User: The target is cytokinin riboside 5'-monophosphate phosphoribohydrolase from Pseudomonadota.

Target sequence: MPRLNVCVYCGSSKGDAPNFSEMAESLGRTFAQSDVGLVYGGGGIGLMGICARTVMAEGGHVTGIIPGFLQTKEIAYNEVSELLVVGSMHERKQKMFDRADAFLALPGGIGTLEEVIEMLTWAQLGRHNRPILFLNLNGFWDPLIGLFDHMMDQGFVQSSIRAQYAVVDRVEDVLPRIEAAL

Starting minibinder: DEERRERVRRELRRMDDEDVIEAAKYIRDMLAEAQEDPAVAKELREALYEAYRELRERGILDRV

Modelled complex:
Amino acid sequence: MPRLNVCVYCGSSKGDAPNFSEMAESLGRTFAQSDVGLVYGGGGIGLMGICARTVMAEGGHVTGIIPGFLQTKEIAYNEVSELLVVGSMHERKQKMFDRADAFLALPGGIGTLEEVIEMLTWAQLGRHNRPILFLNLNGFWDPLIGLFDHMMDQGFVQSSIRAQYAVVDRVEDVLPRIEAAL
Amino acid sequence: DEERRERVRRELRRMDDEDVIEAAKYIRDMLAEAQEDPAVAKELREALYEAYRELRERGILDRV
């Protein structure tokens, strides 16, 4: 049993920057070496696949949570430590939330953004107090943070939102930041 | 293949309207990122077709 579990949201592609894949590998090694379980969407492709395969290759624990209609050899990583096959999108979101002590967004697309924003919204509504982190490799998340600042400047978002998330630039800063906030 | 498409149809049919809408959006987002992998893209396109078909049969395709 891992000492804590982190739900990771990230791209189903590798992205265009050469160090995205290296970041995913480094994160997977860090989780495995620190006895931290990975909770994620169950896919075997892109950055999510690299991270999950690295955790498994290093002897760590991976929980994948995937809807049944996507559990195929081409899409799913079926050889994870635990694969939870769910029958609805609502169940998938709930199980990923229930299994995690913290949430971490890596670079990714619209789906990644939607998932991490939902956790921020839940935190603002008082549904949880768990750490939410952005891994800001290459400044990937700077435009989003700038948008939050703009929304605050225009009076639509309270500055208290800054207490609901953390931004780290390097993989090695992820776990220390999570553990400080637990 | 045909067995995979039938499984997708069966699972989508068991979902409520909002879940099928969310599934379609999820598949679409994954497909947009998976274009570089033809086998994955093919399976996602098939799943997306079945999701749109289900939404059409329910009369809610215009909500996606």

Expert: All structures and effects on binding here are computed predictions, not measurements.

User: What happens if the binder changes V to F at position 8 and E to N at position 33?

Expert: Computed binding goes down sharply. Binder E33 hydrogen-bonds to the backbone of target S12 and S13, whereas the shorter, neutral N33 only grazes them. F8 still meets target F69, but binder R7 and E11 lose their backbone hydrogen bonds nearby. Either edit could be responsible.

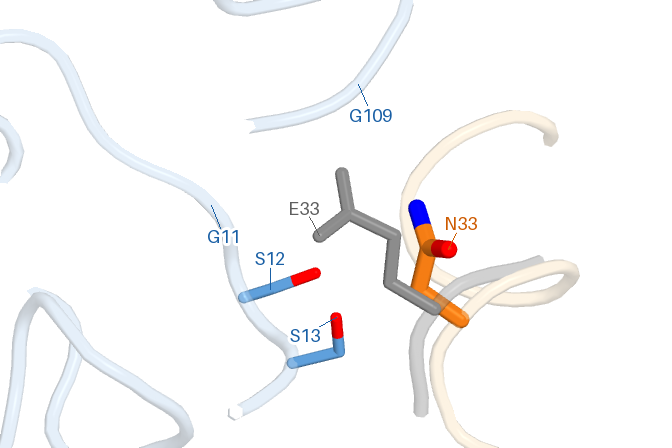
E to N at position 33 near target G11, S12 and S13, with the old side chain gray, the new orange and the target blue. Dashes in these pictures mark polar contacts in a single prediction; only those that persist from model to model count as bonds in the text.

User: From the start again, what about E to D at position 22 and E to I at position 33?

Expert: These are expected to reduce affinity. D22 loses the salt bridge to target K93. I33 rests against target S12, S13 and I45, but its hydrocarbon side chain cannot hydrogen-bond.

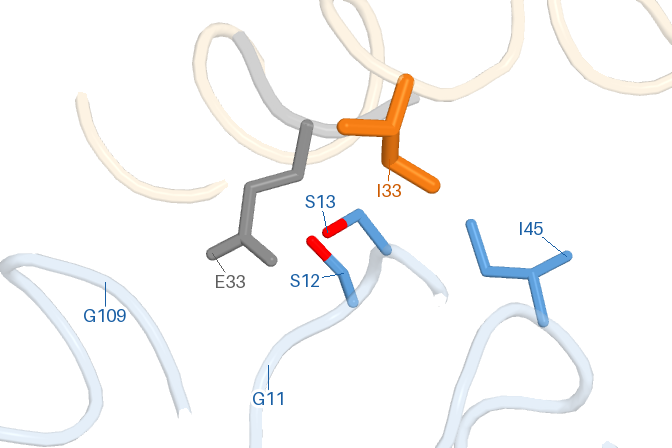
E to I at position 33, with target S12, S13 and I45.

User: And M to E at position 30 with L to Y at position 44?

Expert: Computed binding goes up, making this the best design so far. M30 only skims the target, while E30 hydrogen-bonds to its S12. The larger Y44 keeps leucine's contact with target I75 and also reaches L70. Both plausibly help, though their shares are unknown.

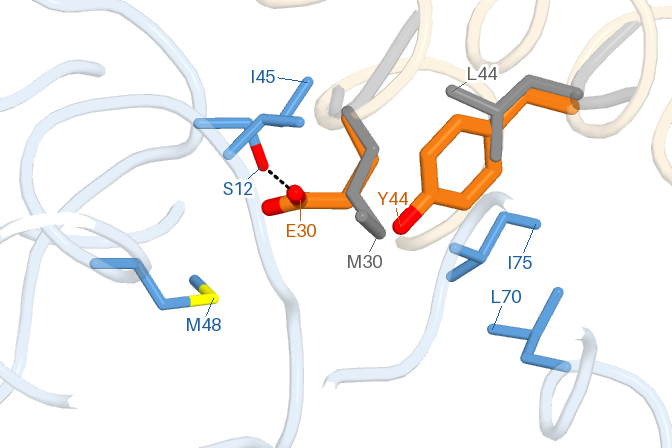
M to E at position 30 and L to Y at position 44, with target S12, L70 and I75.

User: Building on that, what about E to K at position 11 and M to E at position 15?

Expert: The pair is expected to reduce affinity. K11 loses the hydrogen bond to target F69's backbone, and charged E15 gives up methionine's nonpolar contact with F69 for S88. Binder D19 also loses its bonds to the backbone of target M89 and H90.

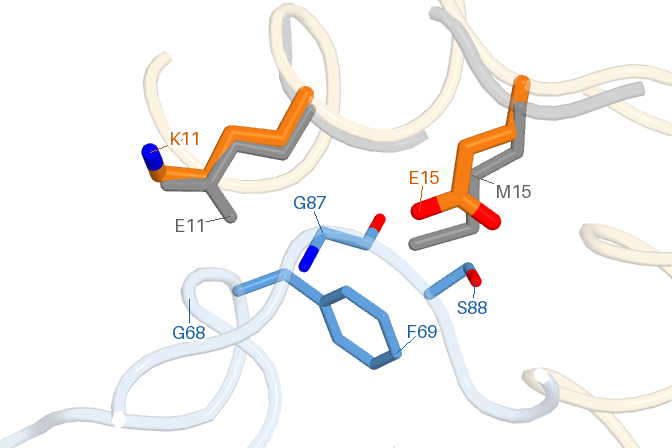
E to K at position 11 and M to E at position 15, with target F69 and S88.

User: What about R to K at position 7 and E to S at position 22?

Expert: Computed binding is essentially unchanged, so neither is kept. K7 retains the hydrogen bond to target G68's backbone, though not Q71's. S22 still touches target M89 and removes a negative charge near target E114. The effects may be small or may cancel.

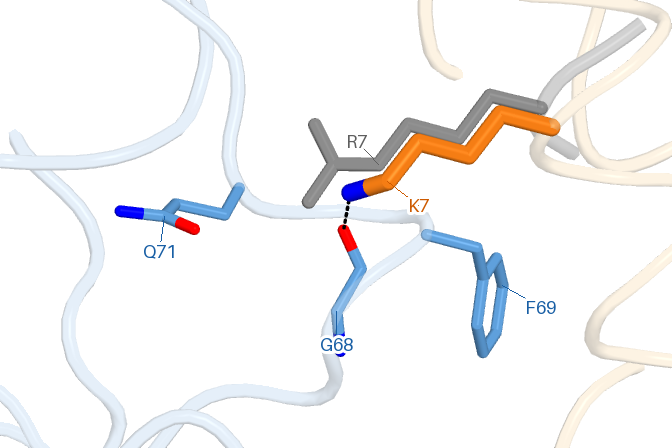
R to K at position 7, with target G68 and Q71.

User: And I to R at position 27 with A to T at position 39?

Expert: A large drop in affinity is expected, and the binder cannot be placed reliably. Previously I27 lies against target F69 and A39 against target E74. Arginine may suit that nonpolar spot poorly, but there are no dependable new contacts to check.

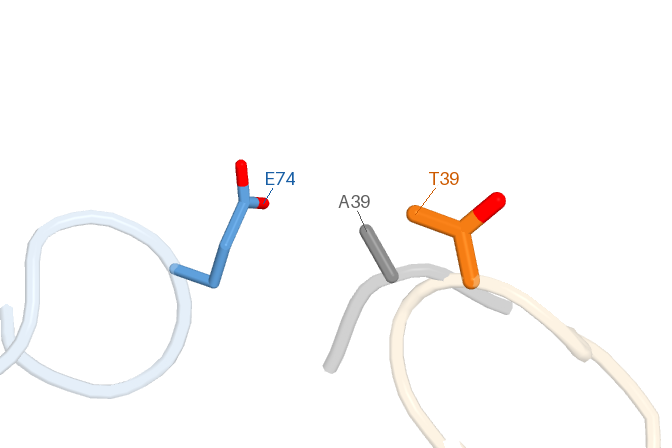
A to T at position 39 near target E74, overlaid on the earlier design's pose.

User: What if I to R at position 27 comes with E to Q at position 33?

Expert: Again computed binding falls steeply, with no trustworthy placement. The shared R27 is the natural suspect, although glutamine also removes the charge E33 presents to the target's S12 and S13 backbone.

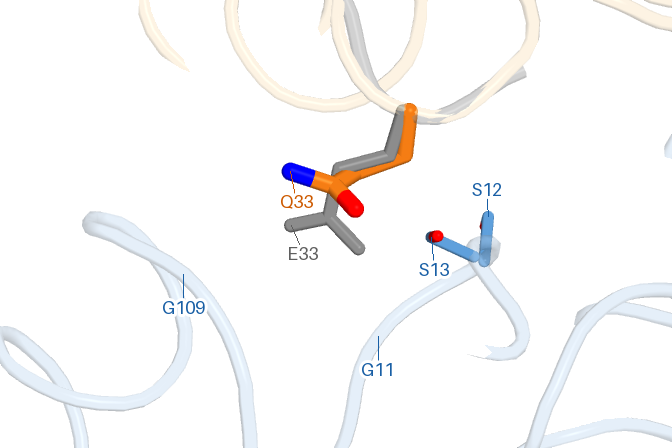
E to Q at position 33 near target S12 and S13, overlaid on the earlier design's pose.

User: How about R to M at position 4 and Y to E at position 44?

Expert: This design is expected to reduce affinity greatly. M4 preserves contact with target T72, but E44 no longer reaches target L70 and puts a charge beside nonpolar I75, probably a poor match. Binder E11 and D19 lose their backbone bonds too.

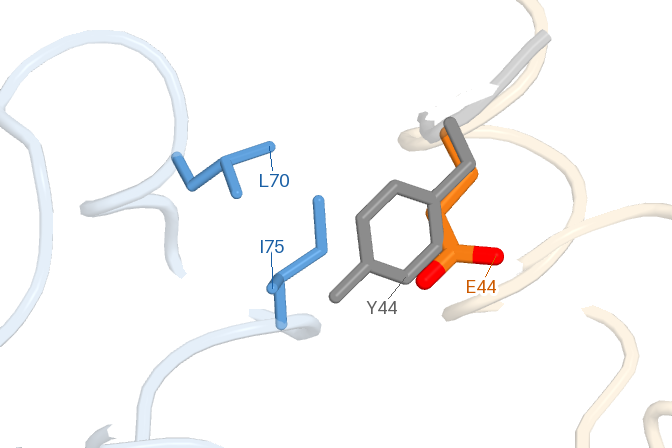
Y to E at position 44, with target L70 and I75.

User: And E to L at position 11 with V to K at position 40?

Expert: Computed binding goes far down. L11 stays against target G68 and F69 but cannot keep the hydrogen bond. K40 touches target I45 and E74 as valine does, without forming a salt bridge. Binder D19's backbone bonds and A23's contact with target M89 disappear.

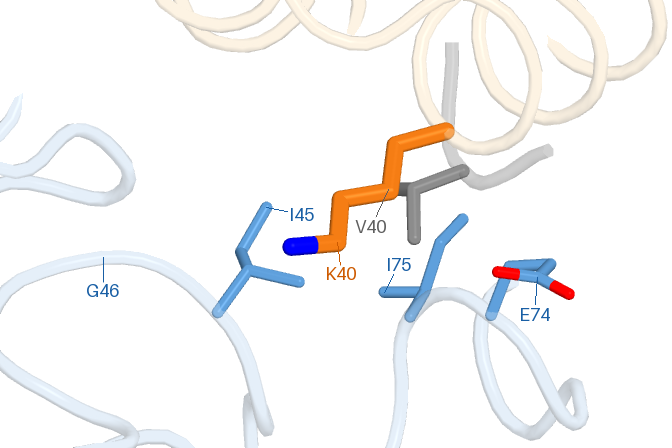
V to K at position 40, with target I45 and E74.

User: What about E to D at position 30 and V to A at position 40?

Expert: Expected affinity decreases. D30 seems too short to hydrogen-bond to target S12, while A40 keeps valine's neighbours with less surface to offer. Binder E36 gains contacts with target S13 and K14, but binder E11 and D19 lose their backbone bonds.

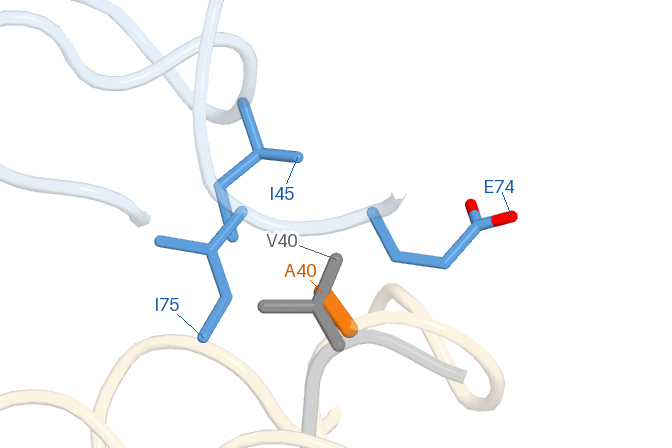
V to A at position 40, with target I45, E74 and I75.

User: And E to T at position 33 with A to G at position 39?

Expert: Computed binding drops sharply. T33 hydrogen-bonds to target S12 but leaves G11 and S13. G39 nearly loses touch with target E74, and glycine may loosen the binder's third helix. Binder D19's backbone bonds also go.

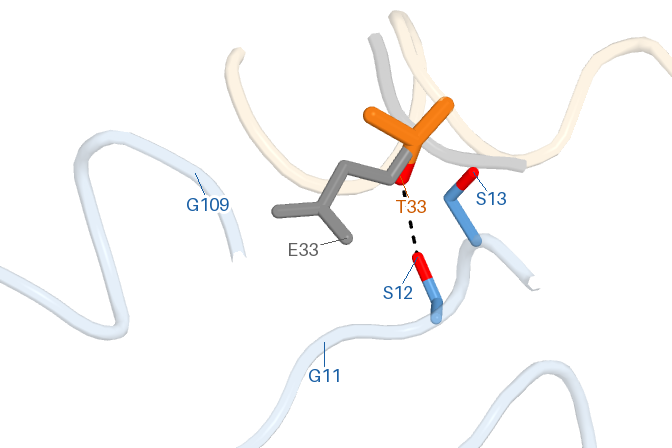
E to T at position 33, with target G11, S12 and S13.

User: What about V to L at position 8 and E to H at position 30?

Expert: These are expected to reduce affinity substantially. H30 merely brushes target S12 and M48, losing glutamate's hydrogen bond. L8 still meets target F69, but binder R7 lets go of target G68, as it does with F8, so bulk here may be disruptive.

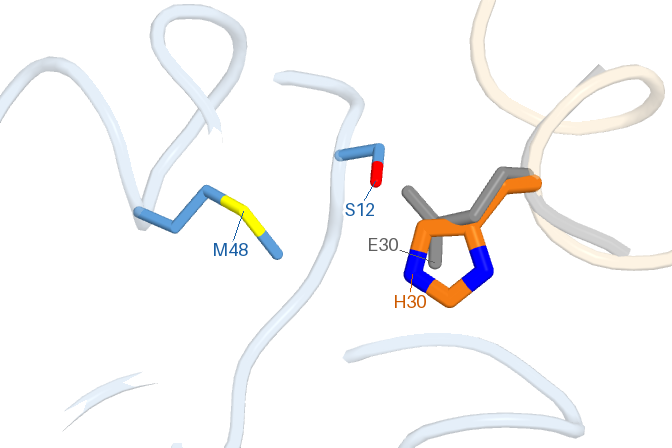
E to H at position 30, with target S12 and M48.

User: And M to R at position 15 with E to A at position 43?

Expert: Computed binding goes down. R15 trades contact with target F69 for a hydrogen bond to G87's backbone. A43 still touches target I75 but loses E74 and the hydrogen bond to T72. Binder R4 gains a salt bridge to target E74, while binder D19's backbone bonds vanish.

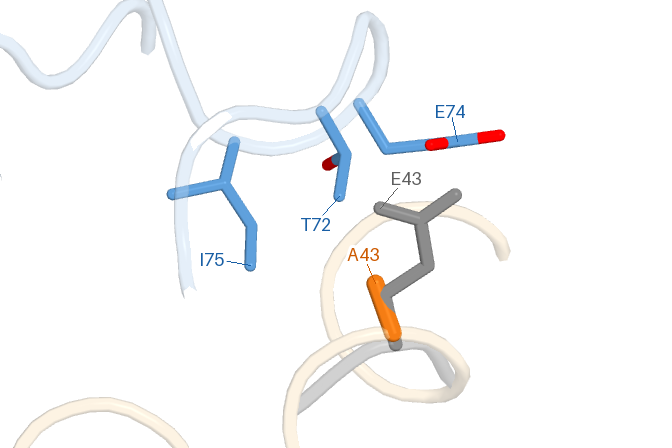
E to A at position 43, with target T72, E74 and I75.

User: How about M to Y at position 15 and D to N at position 29?

Expert: The pair is expected to enhance affinity and becomes the best design so far. Y15 keeps target F69 and extends across G87, S88 and M89. Neutral N29 touches target I110 and removes a negative charge near target E114. Broader contact and less repulsion could both contribute.

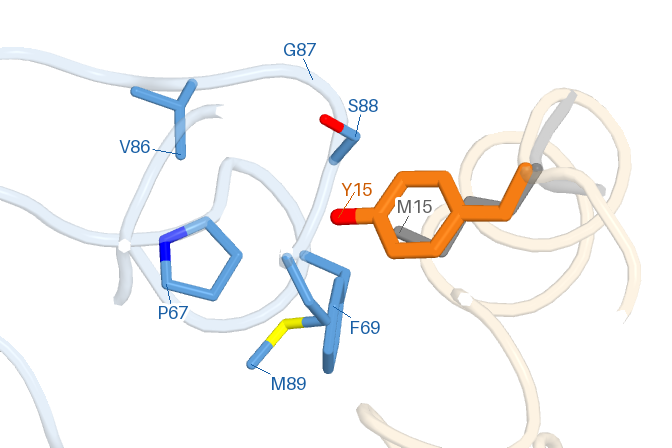
M to Y at position 15, with target F69, G87, S88 and M89.

User: From there, what about R to H at position 7 and V to A at position 40?

Expert: Computed binding declines. H7 still bonds to target G68's backbone and A40 still touches target I45 and E74, so the direct contacts explain little. Elsewhere, binder E11 loses its hydrogen bond to target F69.

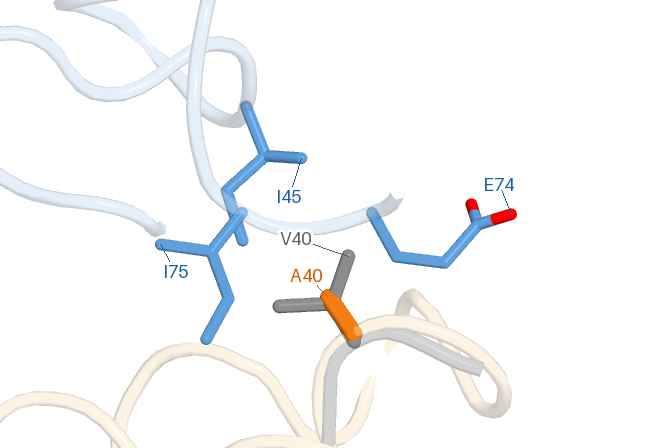
V to A at position 40, with target I45, E74 and I75.

User: And R to H at position 7 with E to A at position 43?

Expert: This too is expected to reduce affinity. H7 keeps its bond to target G68, but A43 cannot hydrogen-bond to target T72. Binder E11 again loses its bond to target F69, and a new salt bridge from binder R4 to target E74 apparently fails to compensate.

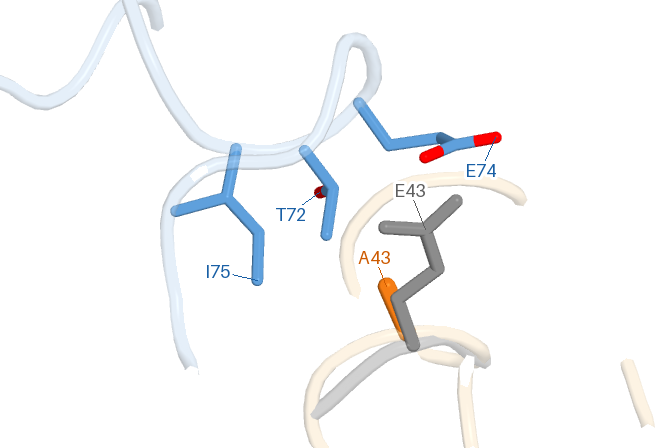
E to A at position 43, with target T72, E74 and I75.

User: Which design is best overall?

Expert: The one carrying Y15, N29, E30 and Y44. Its computed binding is far above the start's, with a confidently predicted interface.

Final sequence: DEERRERVRRELRRYDDEDVIEAAKYIRNELAEAQEDPAVAKEYREALYEAYRELRERGILDRV

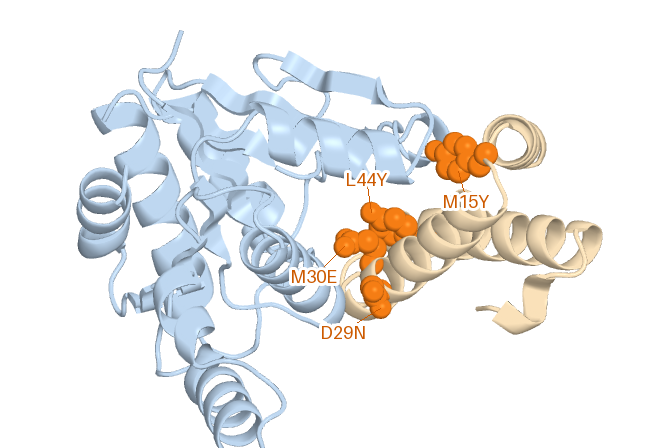
The final complex, target pale blue and binder pale orange, with side chains that differ from the start as orange spheres.

User: What does this target want from a binder?

Expert: The predictions favor nonpolar and aromatic cover for target F69, L70, I75 and M89, supplied by binder V8, Y15, A23, Y26, I27 and Y44, with V40 against target I45. They also favor acidic side chains placed to hydrogen-bond: binder E11, D19 and E33 to the target's backbone, E30 to target S12 and E43 to target T72. Neutral N29 appears to suit the area near target E114.

They disfavor charges at binder positions 15, 27 and 44, extra bulk at 8, and replacing V40 or the glutamates at 11, 30, 33 and 43. Because the edits come in pairs, each single-position preference remains an inference.